Mutating an antibody Fv against a bacterial UPF0175 family protein

The target, a bacterial UPF0175 family protein: MKTLTINIPDTVEADERELAMIVATRLYEQGRLSLGQAAEVAGLTKRTFAELLGSYNVSIFNFPASDLSKDVANA

The starting Fv: VH: QVQLVQSGAEVKKPGASVKVSCKAFGYTFTKHNLHWVRQAPGQGLEWVGWITPRSGYTNYAQKFQGRVTMTRDTSISTAYMELSRLRSDDTAVYYCARLNILLDALDIWGQGTMVTVSS VL: DIQMTQSPSSVSASVGDRVTIACRASESIGDDLNWYQQRPGKAPQLLIYATDNLHSGVPSRFSGSGSGTDFTLTINSLQPEDFATYYCQQNYGASFTFGGGTKLEIK

Here is the predicted structure of the unmutated complex.
Amino acid sequence: MKTLTINIPDTVEADERELAMIVATRLYEQGRLSLGQAAEVAGLTKRTFAELLGSYNVSIFNFPASDLSKDVANA
Amino acid sequence: QVQLVQSGAEVKKPGASVKVSCKAFGYTFTKHNLHWVRQAPGQGLEWVGWITPRSGYTNYAQKFQGRVTMTRDTSISTAYMELSRLRSDDTAVYYCARLNILLDALDIWGQGTMVTVSS
Amino acid sequence: DIQMTQSPSSVSASVGDRVTIACRASESIGDDLNWYQQRPGKAPQLLIYATDNLHSGVPSRFSGSGSGTDFTLTINSLQPEDFATYYCQQNYGASFTFGGGTKLEIK
Repeated sequence: MKTLTINIPDTVEADERELAMIVATRLYEQGRLSLGQAAEVAGLTKRTFAELLGSYNVSIFNFPASDLSKDVANA
Repeated sequence: QVQLVQSGAEVKKPGASVKVSCKAFGYTFTKHNLHWVRQAPGQGLEWVGWITPRSGYTNYAQKFQGRVTMTRDTSISTAYMELSRLRSDDTAVYYCARLNILLDALDIWGQGTMVTVSS
Repeated sequence: DIQMTQSPSSVSASVGDRVTIACRASESIGDDLNWYQQRPGKAPQLLIYATDNLHSGVPSRFSGSGSGTDFTLTINSLQPEDFATYYCQQNYGASFTFGGGTKLEIK
């Protein structure tokens, strides 16, 4: 288990929870972590991570509103 | 209905390459990782690797590093697995399978593609 | 890589019997273990995910248990359609591995 301590400018509007989610999502997308490992990095259960990942990926990828579809990931 | 449809059987000579396709229907192709699993005649299942369709990143089993390439075309919801420098022990049925992100399990499998490598 | 060892490699049983199949991981995998059924000539099908959750449409005579390194698939009151090969699979690591399989045959 690696521990990272980083300094982020106060002007970044993201708390520690959101930053951990960004890291976990990127490592999972890159195939470097399993779903369970990525959930652990995010501090979440595997199910919660998977549900948020659907919503978070839409936000991260900044899809145009006209191309967004209603995602059933909340189910 | 959710399904994965694979390309047809292939017969190859040692040293050749094979490229198997896997087309997804009935679900958002980029939401779920796609895995490749092979099965030699009379043998068990062997994991080959996965691809993340949104990004194209891959994770290959160590045994196949350097010989396998997995790609996809998101515009037609199709994944590909190419295996090069074929040898007789690569003879197997090659399956694609969807990793359902909510279950973390391979819940939809293609019908399989028989690849026969004969000298 | 995480090695998965299944036992027995084959089992002979009668309709109505209770059968137990074991799967052992070379290191702790938590509950990150799935079970698949493969009938002859067919693709595998998901039976159980996350150790003990039945996939949709799987009869309640199937059950899973275990944690860490030792896992069990149990089939209560075998039916004719249950004669197949069963595989465990770990998804704890980024590299997945399957057990060697257990062939369930009619006695």

Binder residues are marked HC (heavy chain) or LC (light chain), and unmarked residues belong to the target. Numbering is sequential along each chain and follows no antibody scheme. All structures and outcomes here were computed, not measured.

The site comprised a loop, Gly31 to Ser34, and the helices around it. These offered a hydrophobic patch (Tyr28, Leu35, Ala50 and Leu53), a polar edge at Glu29 and Gln30, and a positive charge at Lys46.

1. With HC Tyr57 to Leu, LC Asp32 to Gln and LC Tyr92 to Leu, predicted affinity fell. HC Tyr57 had rested against Gln30, LC Asp32 had formed a salt bridge with Lys46, and the LC Tyr92 backbone had hydrogen-bonded to Ser34. The variant could not be placed reliably, though losing the acid was a plausible cost. The starting design remained the incumbent, the best so far.

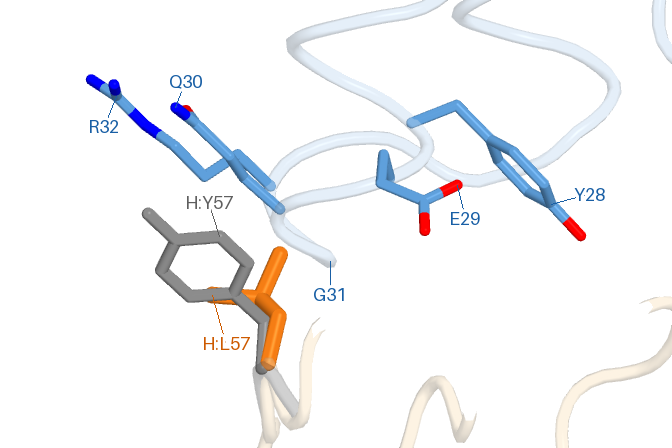
HC Tyr57 to Leu, overlaid on the earlier pose near Tyr28 through Arg32, with the old side chain gray, the new orange and target residues blue. Throughout, dashed lines are the polar contacts of just the one model drawn; the discussion ignores those that don't recur across predictions.

2. The variant with LC Asp32 to Ser and LC Ala94 to Gly had a looser predicted grip than the incumbent. No dependable pose emerged. Serine removed the charge facing Lys46, and glycine removed the CDR-L3 methyl group beside Leu33. Either loss may have mattered.

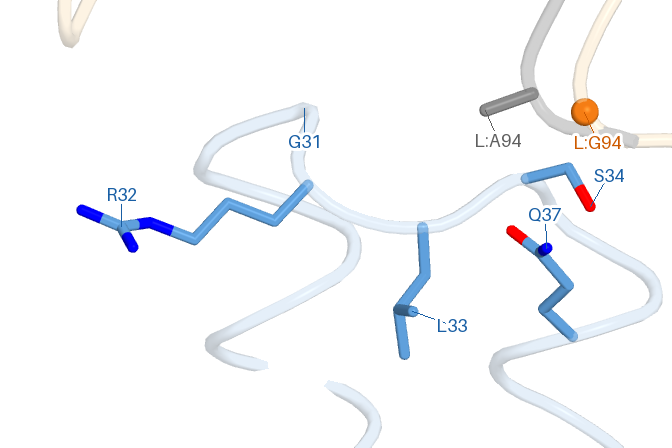
LC Ala94 to Gly, with Gly31 through Ser34 and Gln37.

3. The binder with HC Thr58 to Ser, HC Asn59 to Thr and HC Ile101 to Leu was predicted to outbind the incumbent, and replaced it. In CDR-H3, leucine kept isoleucine's contacts with Leu35 and Leu53 and added Tyr28 and Ala50. In CDR-H2, HC Thr59 hydrogen-bonded to the backbone of Gln30 as well as Gly31, while HC Ser58 lost a faint contact with Gln30. Nearby, HC Tyr57 gained contact with Arg26 and Glu29, and HC Ser55 lost a hydrogen bond to Glu29. No single mutation could be credited.

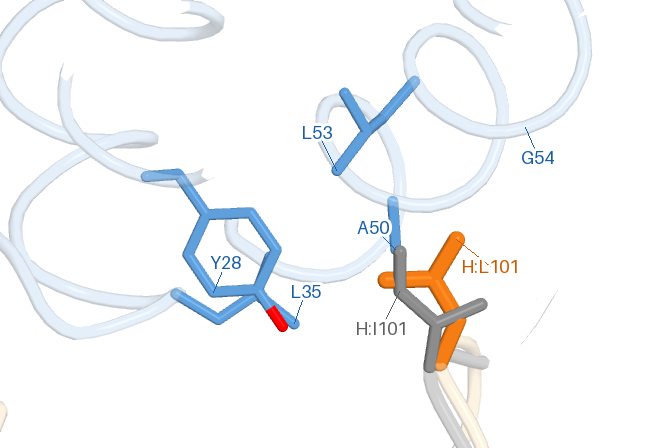
HC Ile101 to Leu among Tyr28, Leu35, Ala50 and Leu53.

4. The variant with HC Trp50 to Gln and HC Arg54 to Trp was, by prediction, about as good a binder as the incumbent, which stayed. Glutamine only grazed Gly31, where the indole had covered Tyr28 and Gly31. HC Trp54 lay against Glu29 in place of arginine's contacts with Phe61, and HC Asn33 lost its hydrogen bond to Tyr28. The new packing may have offset these losses.

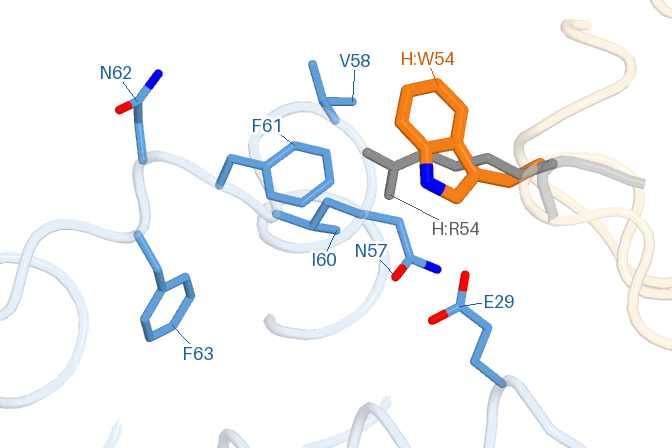
HC Arg54 to Trp, with Glu29, Asn57, Val58 and Phe61.

5. With LC Tyr92 to Phe and LC Gly93 to Tyr, predicted affinity rose, and both were carried forward. The contacts did not explain why: LC 92 kept its backbone hydrogen bond to Ser34, and LC 93 still only brushed Ser34 and Gln37. Replacing glycine might have stiffened CDR-L3.

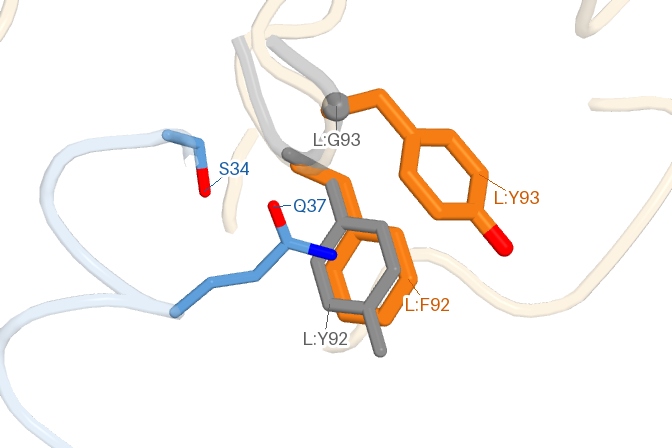
LC Tyr92 to Phe and LC Gly93 to Tyr beside Ser34 and Gln37.

6. The variant with HC Lys31 to Arg, HC Tyr57 to Pro and LC Ala94 to Gly had a far looser predicted grip, and its pose was uncertain. HC Lys31 had hydrogen-bonded to the Gly54 backbone, while HC Tyr57 had bonded to Arg26 and lain across Arg26, Glu29 and Gln30. Proline lacks that reach and may have distorted CDR-H2. Glycine again removed the side chain facing Leu33.

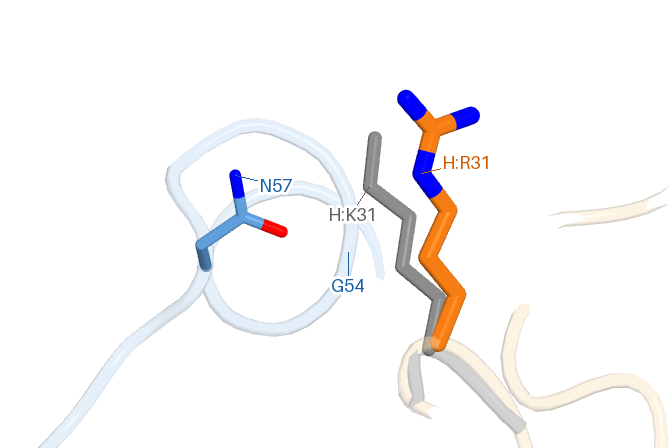
HC Lys31 to Arg, overlaid on the earlier pose near Gly54 and Asn57.

7. The binder with HC Lys31 to Asn and HC Leu101 to Ile roughly matched the incumbent in predicted affinity and was not kept. In CDR-H1, asparagine traded the Gly54 hydrogen bond for slight contact with Asn57. Isoleucine lost Tyr28 but retained Leu35, Ala50 and Leu53. Neither lost contact appeared essential.

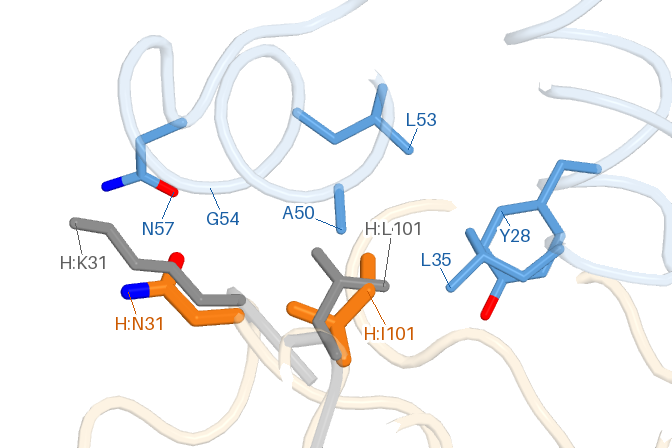
HC Leu101 to Ile and HC Lys31 to Asn, with Tyr28, Leu35, Ala50, Leu53, Gly54 and Asn57.

8. The variant with HC Tyr57 to Glu, HC Ser58 to His and LC Phe92 to Thr was a worse predicted binder than the incumbent. Glutamate formed salt bridges with Arg26 and Lys70, histidine skimmed Gln30 as serine had, and threonine preserved the backbone bond to Ser34. These contacts gave no evident reason for the decline, although losing the ring at LC 92 was one possibility.

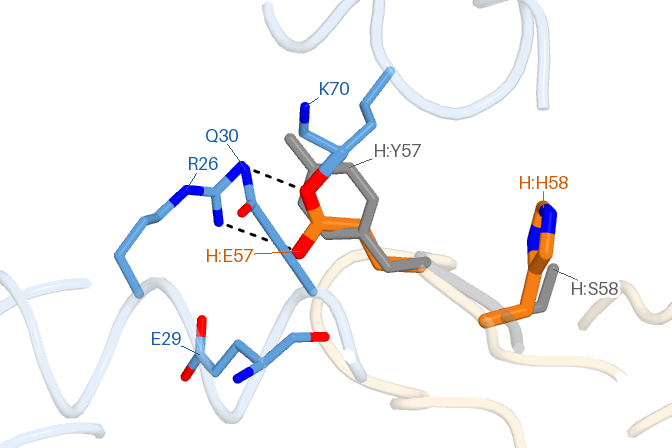
HC Tyr57 to Glu and HC Ser58 to His near Arg26, Glu29, Gln30 and Lys70, with the old binder overlaid on the new pose.

9. With HC Leu101 to Ile and LC Asp32 to Glu, predicted affinity stayed about where it was, and the incumbent stood. Isoleucine again gave up Tyr28, and HC Thr59 lost its bond to Gly31. The longer acid in CDR-L1 kept the Lys46 salt bridge, suggesting that charge mattered more there than length.

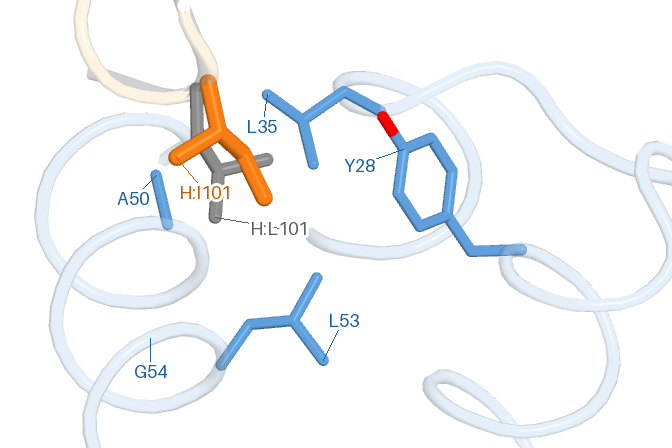
HC Leu101 to Ile among Tyr28, Leu35, Ala50 and Leu53.

10. The variant with HC Lys31 to Gln and HC Tyr57 to Asp had a tighter predicted grip and became the incumbent. Aspartate replaced tyrosine's hydrogen bond to Arg26 with a salt bridge and stayed against Gln30, while HC Arg54 gained a salt bridge with Glu29. Glutamine only grazed Gly54 and Val58, HC Thr59 lost its Gly31 bond, and HC Leu101 lost Ala50. Charge pairing may have outweighed those losses, though it had not sufficed in variant 8.

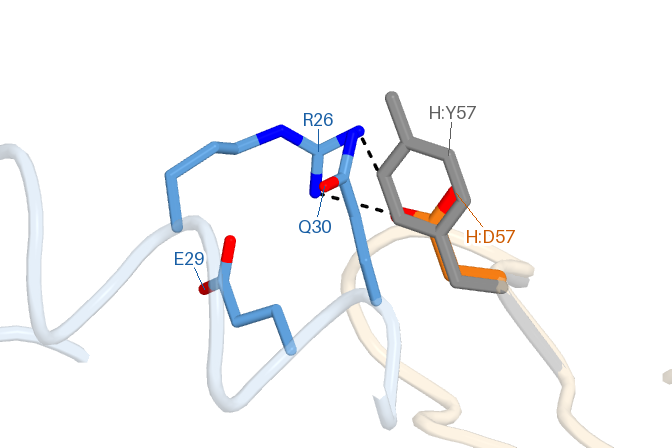
HC Tyr57 to Asp beside Arg26, Glu29 and Gln30.

11. The binder with HC Gln31 to Ser, HC Thr59 to Asn and LC Tyr93 to Phe was predicted to underperform the incumbent. Serine lost glutamine's faint contacts, asparagine added a hydrogen bond to the Gly31 backbone, and phenylalanine brushed Ser34 and Gln37 as tyrosine had. These small changes left the decline unexplained.

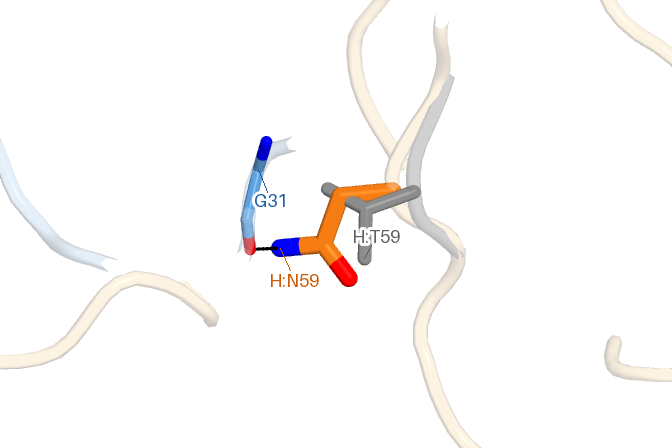
HC Thr59 to Asn beside Gly31, with the old binder overlaid on the new pose.

12. The variant with HC Thr59 to Asn and LC Phe92 to Tyr was computed to bind about as well as the incumbent, and was set aside. Asparagine again bonded to Gly31, the Ser34 bond persisted, and HC Leu101 regained Ala50. This hinted that the previous decline had involved HC 31 or LC 93.

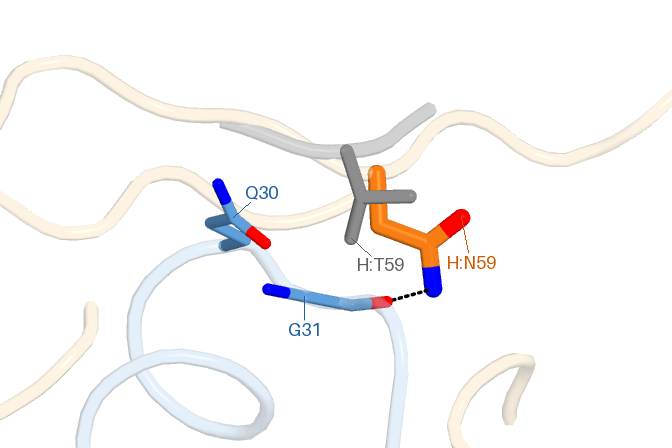
HC Thr59 to Asn beside Gln30 and Gly31.

13. With HC Trp50 to Asn and HC Leu99 to Arg, predicted affinity fell sharply. The indole's packing against Tyr28 and Gly31 disappeared. Where leucine had grazed Tyr28, arginine brought a charge loosely alongside Tyr28, the loop and Leu35. The binder shifted, gaining some contacts but losing the bonds from HC Asn33 to Tyr28 and HC Asp57 to Arg26. Since variant 4 had tolerated losing the tryptophan, charge near the hydrophobic patch seemed the likelier cause.

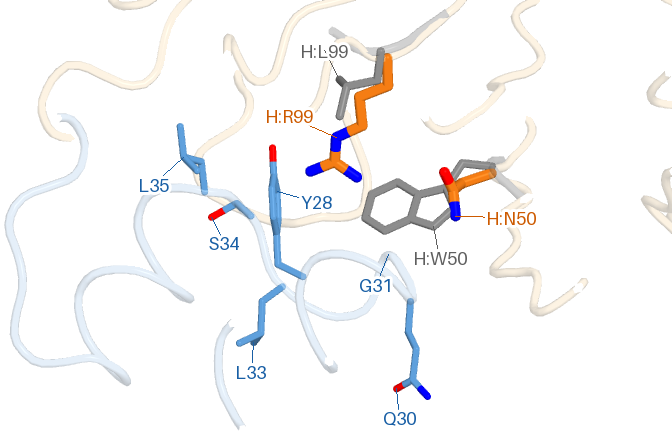
HC Trp50 to Asn and HC Leu99 to Arg near Tyr28, Gly31 and Leu35, with the old binder overlaid on the new pose.

14. The variant with LC Tyr93 to Ser and LC Ala94 to Trp had a much looser modelled grip, with no trustworthy pose. Alanine had fitted against Leu33, where tryptophan may have been too bulky. Removing the ring near Ser34 and Gln37 could also have contributed.

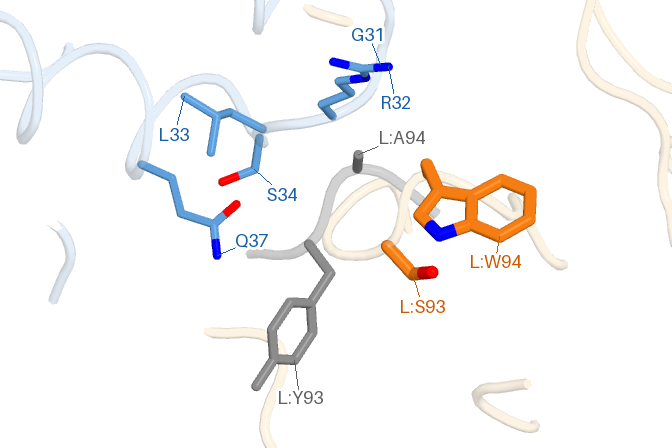
LC Ala94 to Trp and LC Tyr93 to Ser, with Gly31 through Ser34 and Gln37.

15. The binder with HC Thr59 to Asn and HC Leu101 to Ile was predicted to roughly match the incumbent, which was retained. Asparagine added the Gly31 backbone bond, and isoleucine exchanged Tyr28 for Ala50 and Leu53 while keeping Leu35. Both reversed mutations from variant 3, a caution against attributing that gain to its most visible contacts.

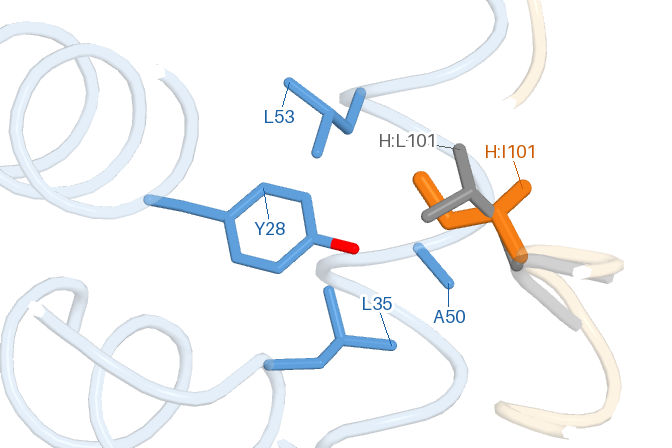
HC Leu101 to Ile among Tyr28, Leu35, Ala50 and Leu53.

16. The variant with HC Gln31 to Tyr, HC Asp104 to Tyr and LC Asn91 to Phe was a far worse predicted binder, and could not be positioned with confidence. HC Asp104 in CDR-H3 had lain against Leu35 and formed a salt bridge with Lys46, whereas the other two had made only marginal contacts. Losing that acid and crowding Lys46 with rings were plausible causes.

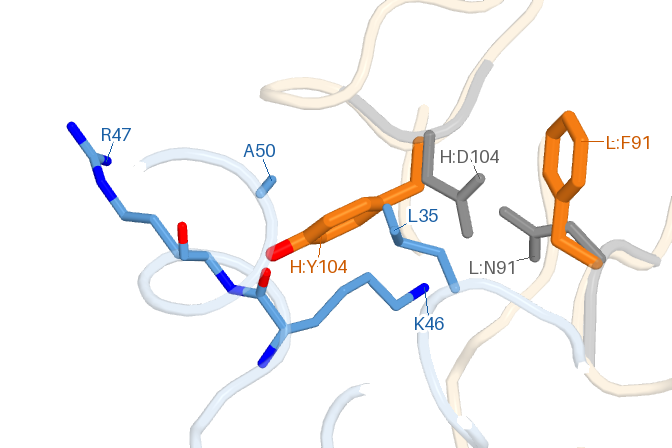
HC Asp104 to Tyr and LC Asn91 to Phe, overlaid on the earlier pose near Leu35, Lys46, Arg47 and Ala50.

17. With HC Asn33 to Gln, HC Asp57 to Glu and LC Phe92 to Asn, predicted affinity dropped steeply. Their respective bonds to Tyr28, Arg26 and Ser34 all survived, and HC Thr59 gained one to Gln30, so the contacts did not account for it. The longer HC side chains may have fitted with strain, or the ring at LC 92 may have been missed.

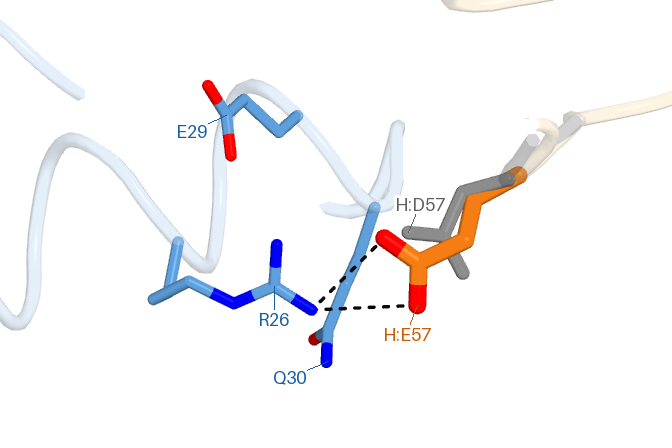
HC Asp57 to Glu beside Arg26, Glu29 and Gln30.

18. The variant with HC Ser55 to Thr and LC Phe92 to Tyr had a tighter predicted grip and became the incumbent. Threonine, like serine, only skimmed Arg26 and Glu29, and the Ser34 bond was unchanged, although HC Gln31 settled against Val58. The same LC mutation had brought no gain in variant 12, so an indirect effect of threonine was possible but unproven.

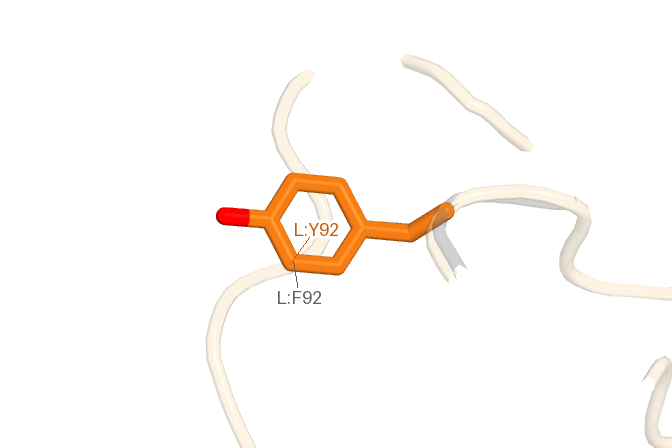
LC Phe92 to Tyr, with the old binder overlaid on the new pose.

Variant 18 was the best design overall: VH: QVQLVQSGAEVKKPGASVKVSCKAFGYTFTQHNLHWVRQAPGQGLEWVGWITPRTGDSTYAQKFQGRVTMTRDTSISTAYMELSRLRSDDTAVYYCARLNLLLDALDIWGQGTMVTVSS VL: DIQMTQSPSSVSASVGDRVTIACRASESIGDDLNWYQQRPGKAPQLLIYATDNLHSGVPSRFSGSGSGTDFTLTINSLQPEDFATYYCQQNYYASFTFGGGTKLEIK

It carried HC Lys31 to Gln, HC Ser55 to Thr, HC Tyr57 to Asp, HC Thr58 to Ser, HC Asn59 to Thr, HC Ile101 to Leu and LC Gly93 to Tyr. It was predicted to bind far better than the starting design, with moderate confidence in the modelled interface.

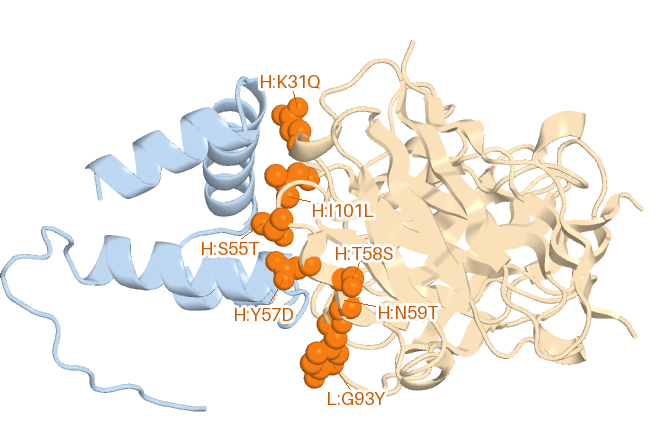
The final complex, with the target pale blue, the binder pale orange and side chains that differ from the start as orange spheres.

Because mutations always came in groups, each positional preference remained an inference. The predictions favored an aliphatic center flanked by acids. Leucine or isoleucine at HC 101 covered the hydrophobic patch, with HC Leu102 alongside. HC Asp104 and either acid at LC 32 met Lys46. Aspartate at HC 57 met Arg26, whereas glutamate there appeared only in poorer variants. In the best design, HC Asn33 and HC Trp50 held Tyr28, and HC Thr52 and HC Arg54 held Glu29.

Along the target loop, the predictions favored threonine or asparagine at HC 59, an aromatic residue at LC 92 with its backbone bonded to Ser34, tyrosine at LC 93, and alanine at LC 94 against Leu33. They disfavored variants that removed an acid from beside Lys46, or that placed arginine at HC 99, proline at HC 57, glutamine at HC 33, or glycine or tryptophan at LC 94.